# Tuning a minibinder against a HigB toxin

The target is a HigB family toxin from a type II toxin-antitoxin system of Shewanella.

Target sequence: MRLLGQIKLKATQECGSDIGLWIAIWIGELSFANWKETNDVLEAYPRVEQKGANVFVFPVSDSSHRIKILLSFEKGTALIQEVYKNE

Starting minibinder: NDEEIKQKLKKIMKKYIKKLAKKHDKAEVKKRIMVVLAIPEELQSPEMFKIYKEAILEALEEFLSQ

Predicted structure:
């Protein structure tokens, strides 16, 4: 998968060392992923929430931080739409 | 303290490497960890980037030496 909008991840820069490493691993996993359908996403990340046909919200480790992405299975792209704290 | 942080990160990396090793040989595991290591510095502070690099490389080296 090609990840777009990575600049938004700067919002997590000060969130702690384990969150930073989780995000680095997550970016790496997306780069190697060849997800074809929703089930592939859920198998890799069981705690992901689907918010629309192609919109997925990833809980960041055990934190309150969330990454919302728009996936195109056809294009093989992941666009970061929002990085936020779920309070 | 930097050493406590490094050991915590190293423990996390060792767990992730074990997960990868269930599906991949050592060469593929190394390739994937090198991608994680290459994540842009702008996502981390300079001091934290050094600690991440050390933790990741130490965990990988220990796995490859087994």
């Amino acid at each position: 998968m090609r990840l777009l909008g990575q600049i938004k991840l700067k919002a997590t820069q000060e969130c702690g060392s384990d969150i930073g490493l989780w995000i680095a691993i997550w970016i790496g996993e997306l780069s190697f992923a060849n997800w074809k359908e929703t089930n592939d996403v859920l198998e890799a990340y069981p705690r992901v929430e689907q918010k629309g046909a192609n919109v997925f919200v990833f809980p960041v480790s055990d934190s309150s931080h969330r990454i919302k992405i728009l996936l195109s299975f056809e294009k093989g792209t992941a666009l970061i739409q929002e990085v936020y704290k779920n309070e | 303290n930097d050493e406590e942080i490094k050991q915590k990160l190293k423990k996390i990396m060792k767990k992730y490497i074990k997960k990868l090793a269930k599906k991949h040989d050592k060469a593929e595991v190394k390739k994937r960890i090198m991608v994680v290591l290459a994540i842009p510095e702008e996502l981390q502070s300079p001091e934290m980037f050094k600690i991440y690099k050390e933790a990741i490389l130490e965990a990988l080296e220990e796995f490859l030496s087994q």

All structures and effects described here come from a structure prediction model, not from measurement, and real binding may differ.

## Helix 2 and the target's Phe32 and Ala24

The first mutant puts glutamate in place of Arg32, a residue on the binder's second helix that rests against the target's Phe32. Predicted binding is far weaker. The model cannot place this mutant with confidence, so Arg32 stays. Arginine's long, positive side chain suits an aromatic ring, whereas glutamate probably fits less well and may be repelled by the target's nearby Glu29.

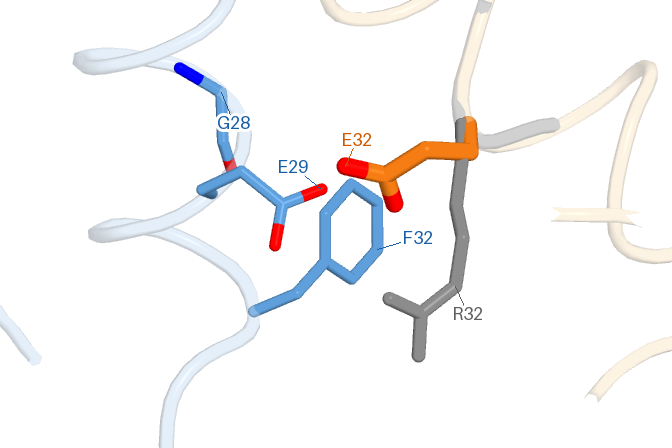
Glutamate (orange) in place of Arg32 (gray), laid onto the starting pose beside the target's Gly28, Glu29 and Phe32 (blue). These views use one predicted model apiece and draw its polar contacts as dashes; only those that persist from model to model count as bonds in the text.

Next come serine in place of Asn1, which has no lasting target contact, and alanine in place of Ile39, which touches the target's Ala24 and Ile27. This mutant is predicted to bind better and becomes the parent sequence, the base for further substitutions. Ala39 keeps only the Ala24 contact, while the binder's Leu43 reaches the target's Ile23 and Ala24, and its Lys8 forms a salt bridge with the target's Asp18. A smaller side chain may let the helix settle differently, though neither substitution is tested alone.

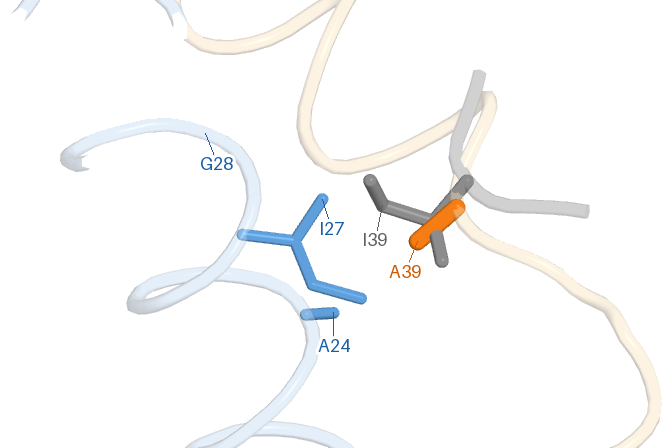
Alanine in place of Ile39, with the target's Ala24, Ile27 and Gly28.

Arginine in place of Lys11, which makes no steady contact, is paired with aspartate in place of Glu42, which lies against the target's Lys10 and hydrogen-bonds through its backbone to the target's Gln13. Predicted affinity hardly moves, and neither is kept. Asp42 gains a salt bridge to Lys10 but loses the hydrogen bond, possibly an even trade.

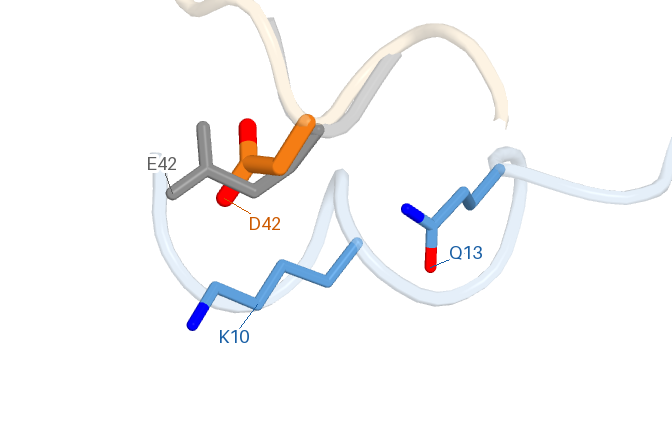
Aspartate in place of Glu42, with the target's Lys10 and Gln13.

## Helix 1 and the target's Leu21 and Ile25

On the binder's first helix, Leu9 touches the target's Ser17, Asp18 and Leu21, while Tyr16 lies over the target's Ile25 and Glu29, hydrogen-bonding to the latter. With isoleucine in place of Leu9 and asparagine in place of Tyr16, the modelled interaction gets much weaker. No reliable pose emerges, and the parent sequence stands. Asparagine offers little of the ring's hydrophobic surface, and isoleucine branches closer to the backbone than leucine, so either could be responsible.

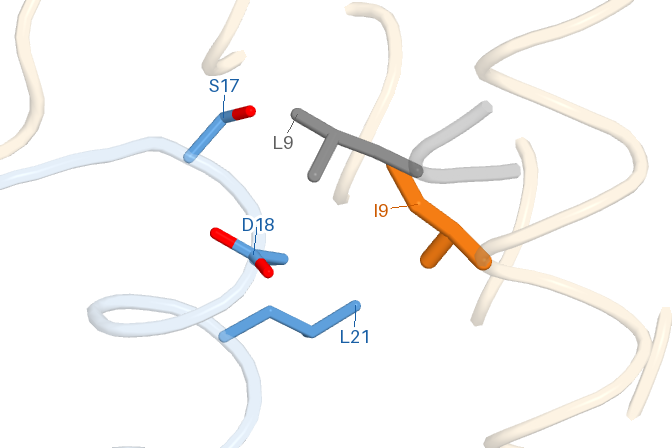
Isoleucine in place of Leu9, with the target's Ser17, Asp18 and Leu21.

## Helix 2 and the loop that follows it

Leucine in place of Gln44 changes a loop residue that hydrogen-bonds to both the side chain and backbone of the target's Ser17, and through its own backbone to the target's Gln13. The substitution is expected to reduce affinity and is dropped. Leu44 only grazes Gln13. Its side chain cannot form hydrogen bonds, which likely matters in this pose.

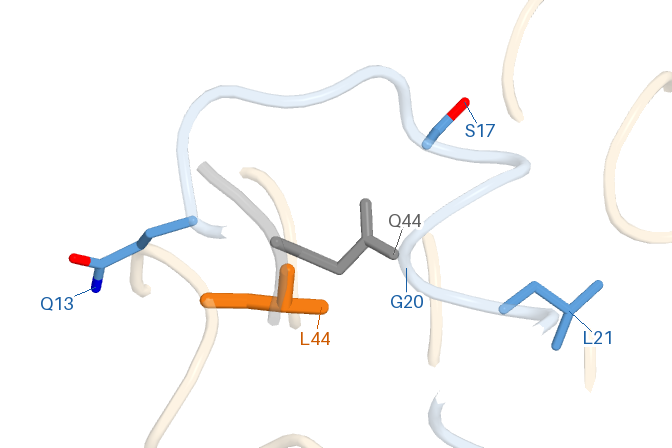
Leucine in place of Gln44, with the target's Gln13, Ser17, Gly20 and Leu21.

Glutamate in place of Arg32 returns on the current parent sequence, where the arginine still leans on the target's Phe32. Predicted affinity again falls sharply, with no dependable pose. Ser1 and Ala39 evidently do not make up for the change.

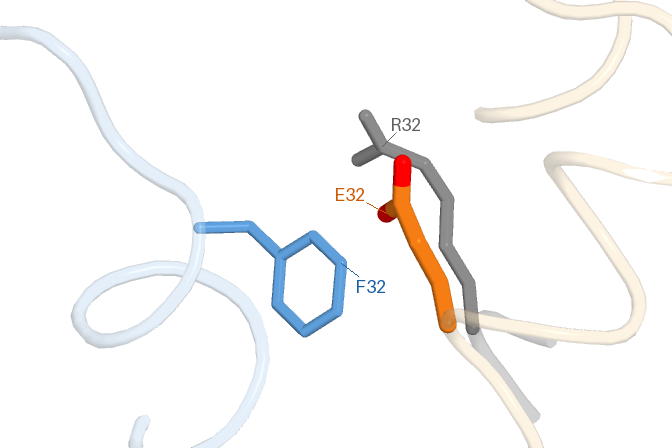
Glutamate in place of Arg32, with the target's Phe32.

The next mutant has proline in place of Ser45, a loop residue that just brushes the target's Gln13. Predicted binding is about the same, and serine stays. Proline makes the same faint contact, suggesting that the loop can accommodate its rigid backbone.

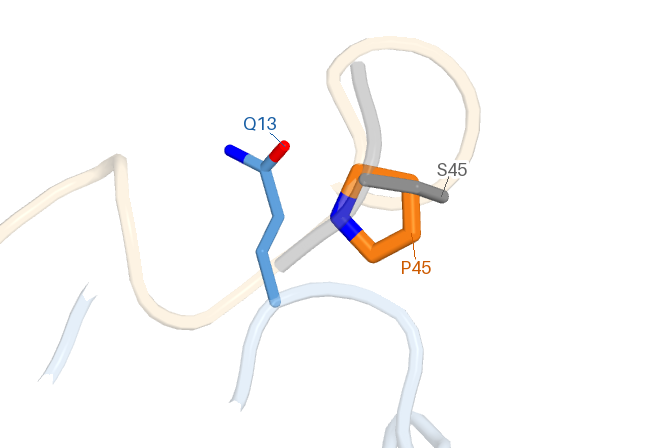
Proline in place of Ser45, with the target's Gln13.

Alanine in place of Val35 trims another side chain that meets the target's Phe32. Predicted affinity rises, and Ala35 joins the parent sequence. It still touches the ring, while the binder's Pro40 gains contact with the target's Ala24. Hydrogen bonds shift too: the binder's Leu43 backbone bonds to the target's Gln13, and its Tyr52 takes over from Gln44 at the backbone of the target's Ser17. Alanine favors helices more than valine does, and its size may allow a snugger fit.

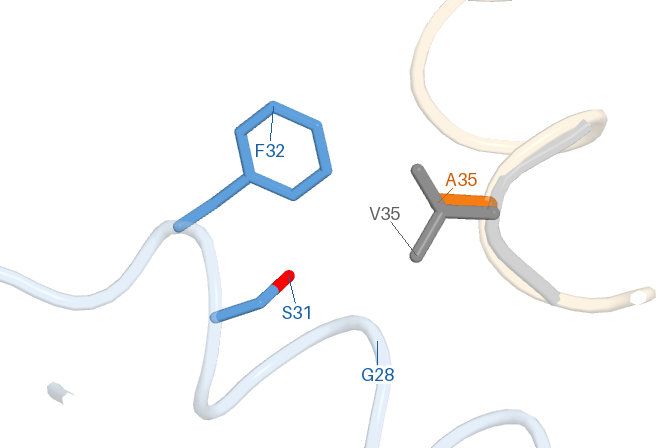
Alanine in place of Val35, with the target's Gly28, Ser31 and Phe32.

Glycine then goes in place of Ser45, which now has no consistent target contact. The mutant is predicted to bind worse and is set aside. Gly45 makes no steady contact either, but the recent gains at the binder's Pro40 and Leu43 disappear, while its Glu42 re-engages the target's Lys10 and Gln13. Extra loop flexibility might unsettle this particular pose; direct contacts at position 45 offer no explanation.

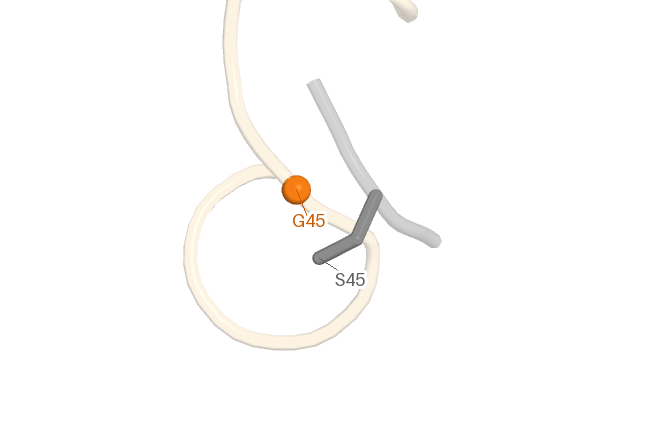
Glycine in place of Ser45, with no target residue near enough to draw.

Isoleucine in place of Arg32, the partner of the target's Phe32, is combined with isoleucine in place of Ala39, which sits on the target's Ala24. The modelled interaction gets far weaker, and both are discarded. There is no trustworthy pose to inspect. Since the starting design docks with Ile39, losing arginine is the likelier cause, though the two effects cannot be separated.

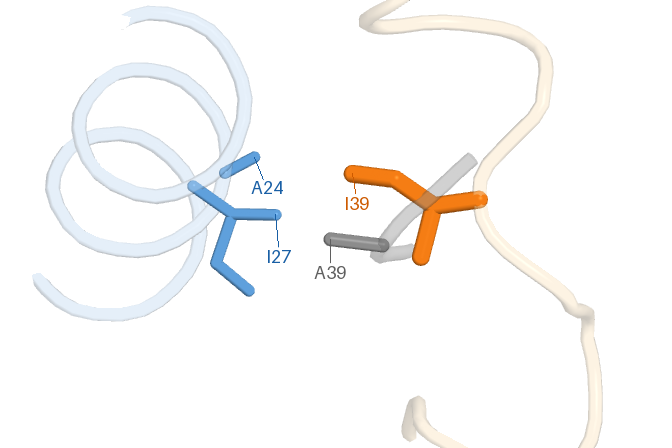
Isoleucine in place of Ala39, laid onto the parent sequence's pose beside the target's Ala24 and Ile27.

Aspartate in place of Glu42 now appears alone, in a parent sequence whose glutamate only skims the target's Gln6 and Lys10. Predicted binding is weaker, so Glu42 remains. Asp42 again forms a salt bridge to Lys10, but the binder loses Pro40's contact and the hydrogen bonds made by Leu43 and Tyr52. The shorter side chain may buy its salt bridge by shifting the binder, at the cost of contacts that the earlier parent sequence did not have to lose.

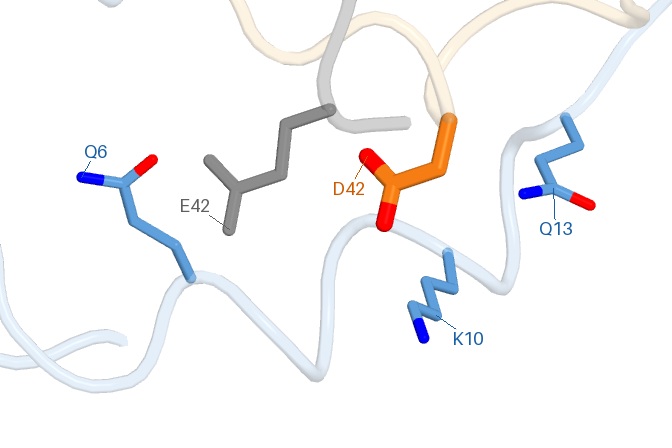
Aspartate in place of Glu42, with the target's Gln6, Lys10 and Gln13.

Glutamine in place of Glu42 keeps the length of that lightly engaged side chain while removing its charge. Expected affinity is essentially unchanged, and the substitution is not adopted. Gln42 grazes the same target residues, Gln6 and Lys10, so the negative charge seems dispensable.

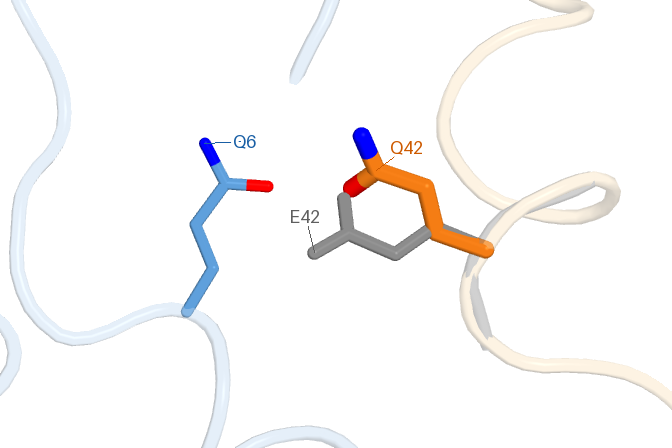
Glutamine in place of Glu42, with the target's Gln6.

Another mutant puts alanine in place of Pro40, which rests on the target's Ala24. The modelled interaction gets stronger, and this becomes the parent sequence. Ala40 itself scarcely reaches Ala24, but the binder's Leu43 now nestles against the target's Ile23 and Ile27. The benefit is probably indirect: removing proline may relax the helix and bring the leucine onto this hydrophobic patch.

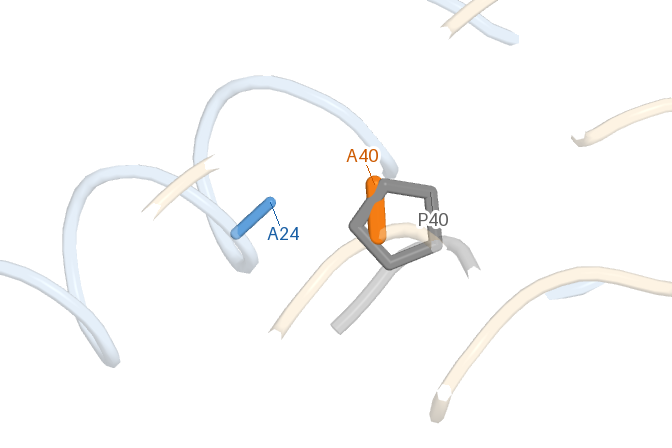
Alanine in place of Pro40, with the target's Ala24.

## Polar groups near the target's Glu29 and Gln13

Phenylalanine in place of Tyr16 removes the hydroxyl that hydrogen-bonds to the target's Glu29. Predicted affinity holds steady, and tyrosine is retained. The new ring still covers the target's Ile25 and Glu29, suggesting that packing matters more here than the hydrogen bond.

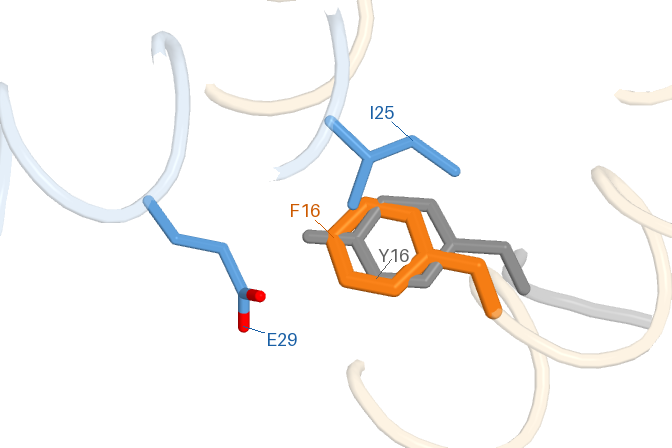
Phenylalanine in place of Tyr16, with the target's Ile25 and Glu29.

Isoleucine goes in place of Gln44, which by now only brushes the target's Gln13 and Gly20. The mutant is predicted to bind about as well as the parent sequence and is not carried forward. Ile44 and its neighbor Leu43 both settle on Gly20, while Leu43 leaves the target's Ile27. Unlike the earlier leucine substitution, this one has no hydrogen bonds to break, which may explain why it is tolerated.

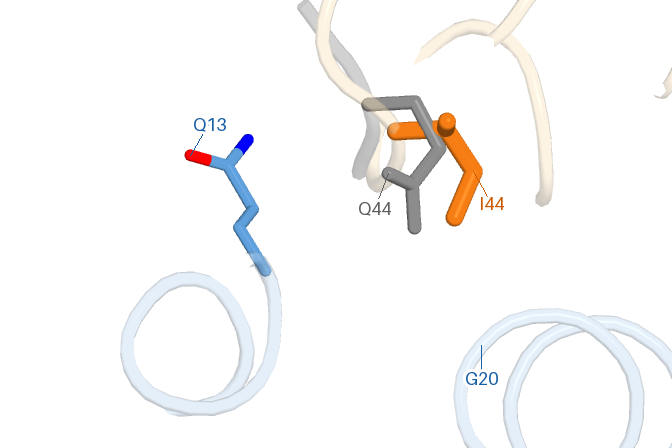
Isoleucine in place of Gln44, with the target's Gln13 and Gly20.

Glycine in place of Ser45 comes up again, with the serine now lightly touching the target's Gln13. This time predicted binding stays level, and the parent sequence is unchanged. Gly45 keeps the glancing contact. Glycine's effect apparently depends on its surroundings, which now include the binder's Ala40.

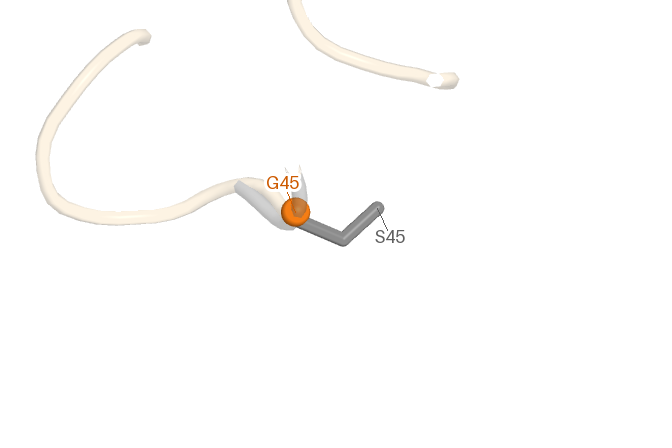
Glycine in place of Ser45, with no target residue within drawing range.

## The whole interface

The best design carries Ser1, Ala35, Ala39 and Ala40. It has a confidently modelled interface and is predicted to bind far better than the starting minibinder.

Final sequence: SDEEIKQKLKKIMKKYIKKLAKKHDKAEVKKRIMAVLAAAEELQSPEMFKIYKEAILEALEEFLSQ

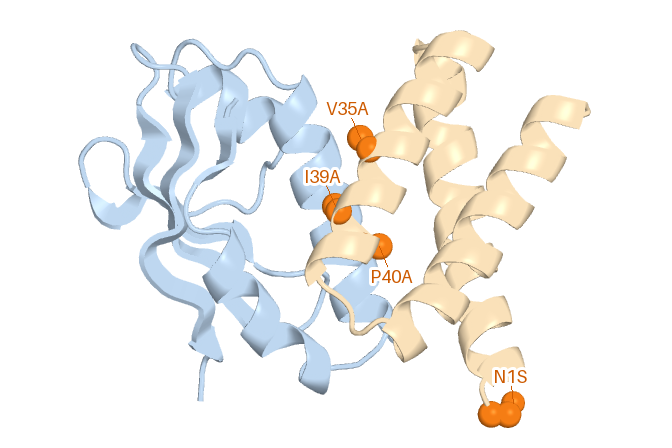
The final complex, with the target in pale blue, the binder in pale orange and side chains that differ from the start as orange spheres.

The predictions favor a binder that covers the target's Leu21, Ala24 and Ile25 with hydrophobic side chains, here Leu9, Ile12, Met13, Val36, Tyr52 and Ile56, although most of these are never varied. At binder position 16, either tyrosine or phenylalanine serves. Opposite the target's Phe32, they favor Arg32, since every mutant lacking it has much weaker predicted binding. Further along helix 2, they favor small, helix-friendly alanine at 35, 40 and probably 39, with Leu43 reaching the target's Leu9, Ile23 and Ile27.

Besides replacing Arg32, the changes to avoid in the binder are isoleucine at 9 together with asparagine at 16, and a hydrophobic residue at 44 when glutamine is making hydrogen bonds there. Position 42 accepts glutamate or glutamine, whereas aspartate's salt bridge brings no predicted gain and can come with a loss. Position 45 tolerates serine or proline, while glycine is at best neutral.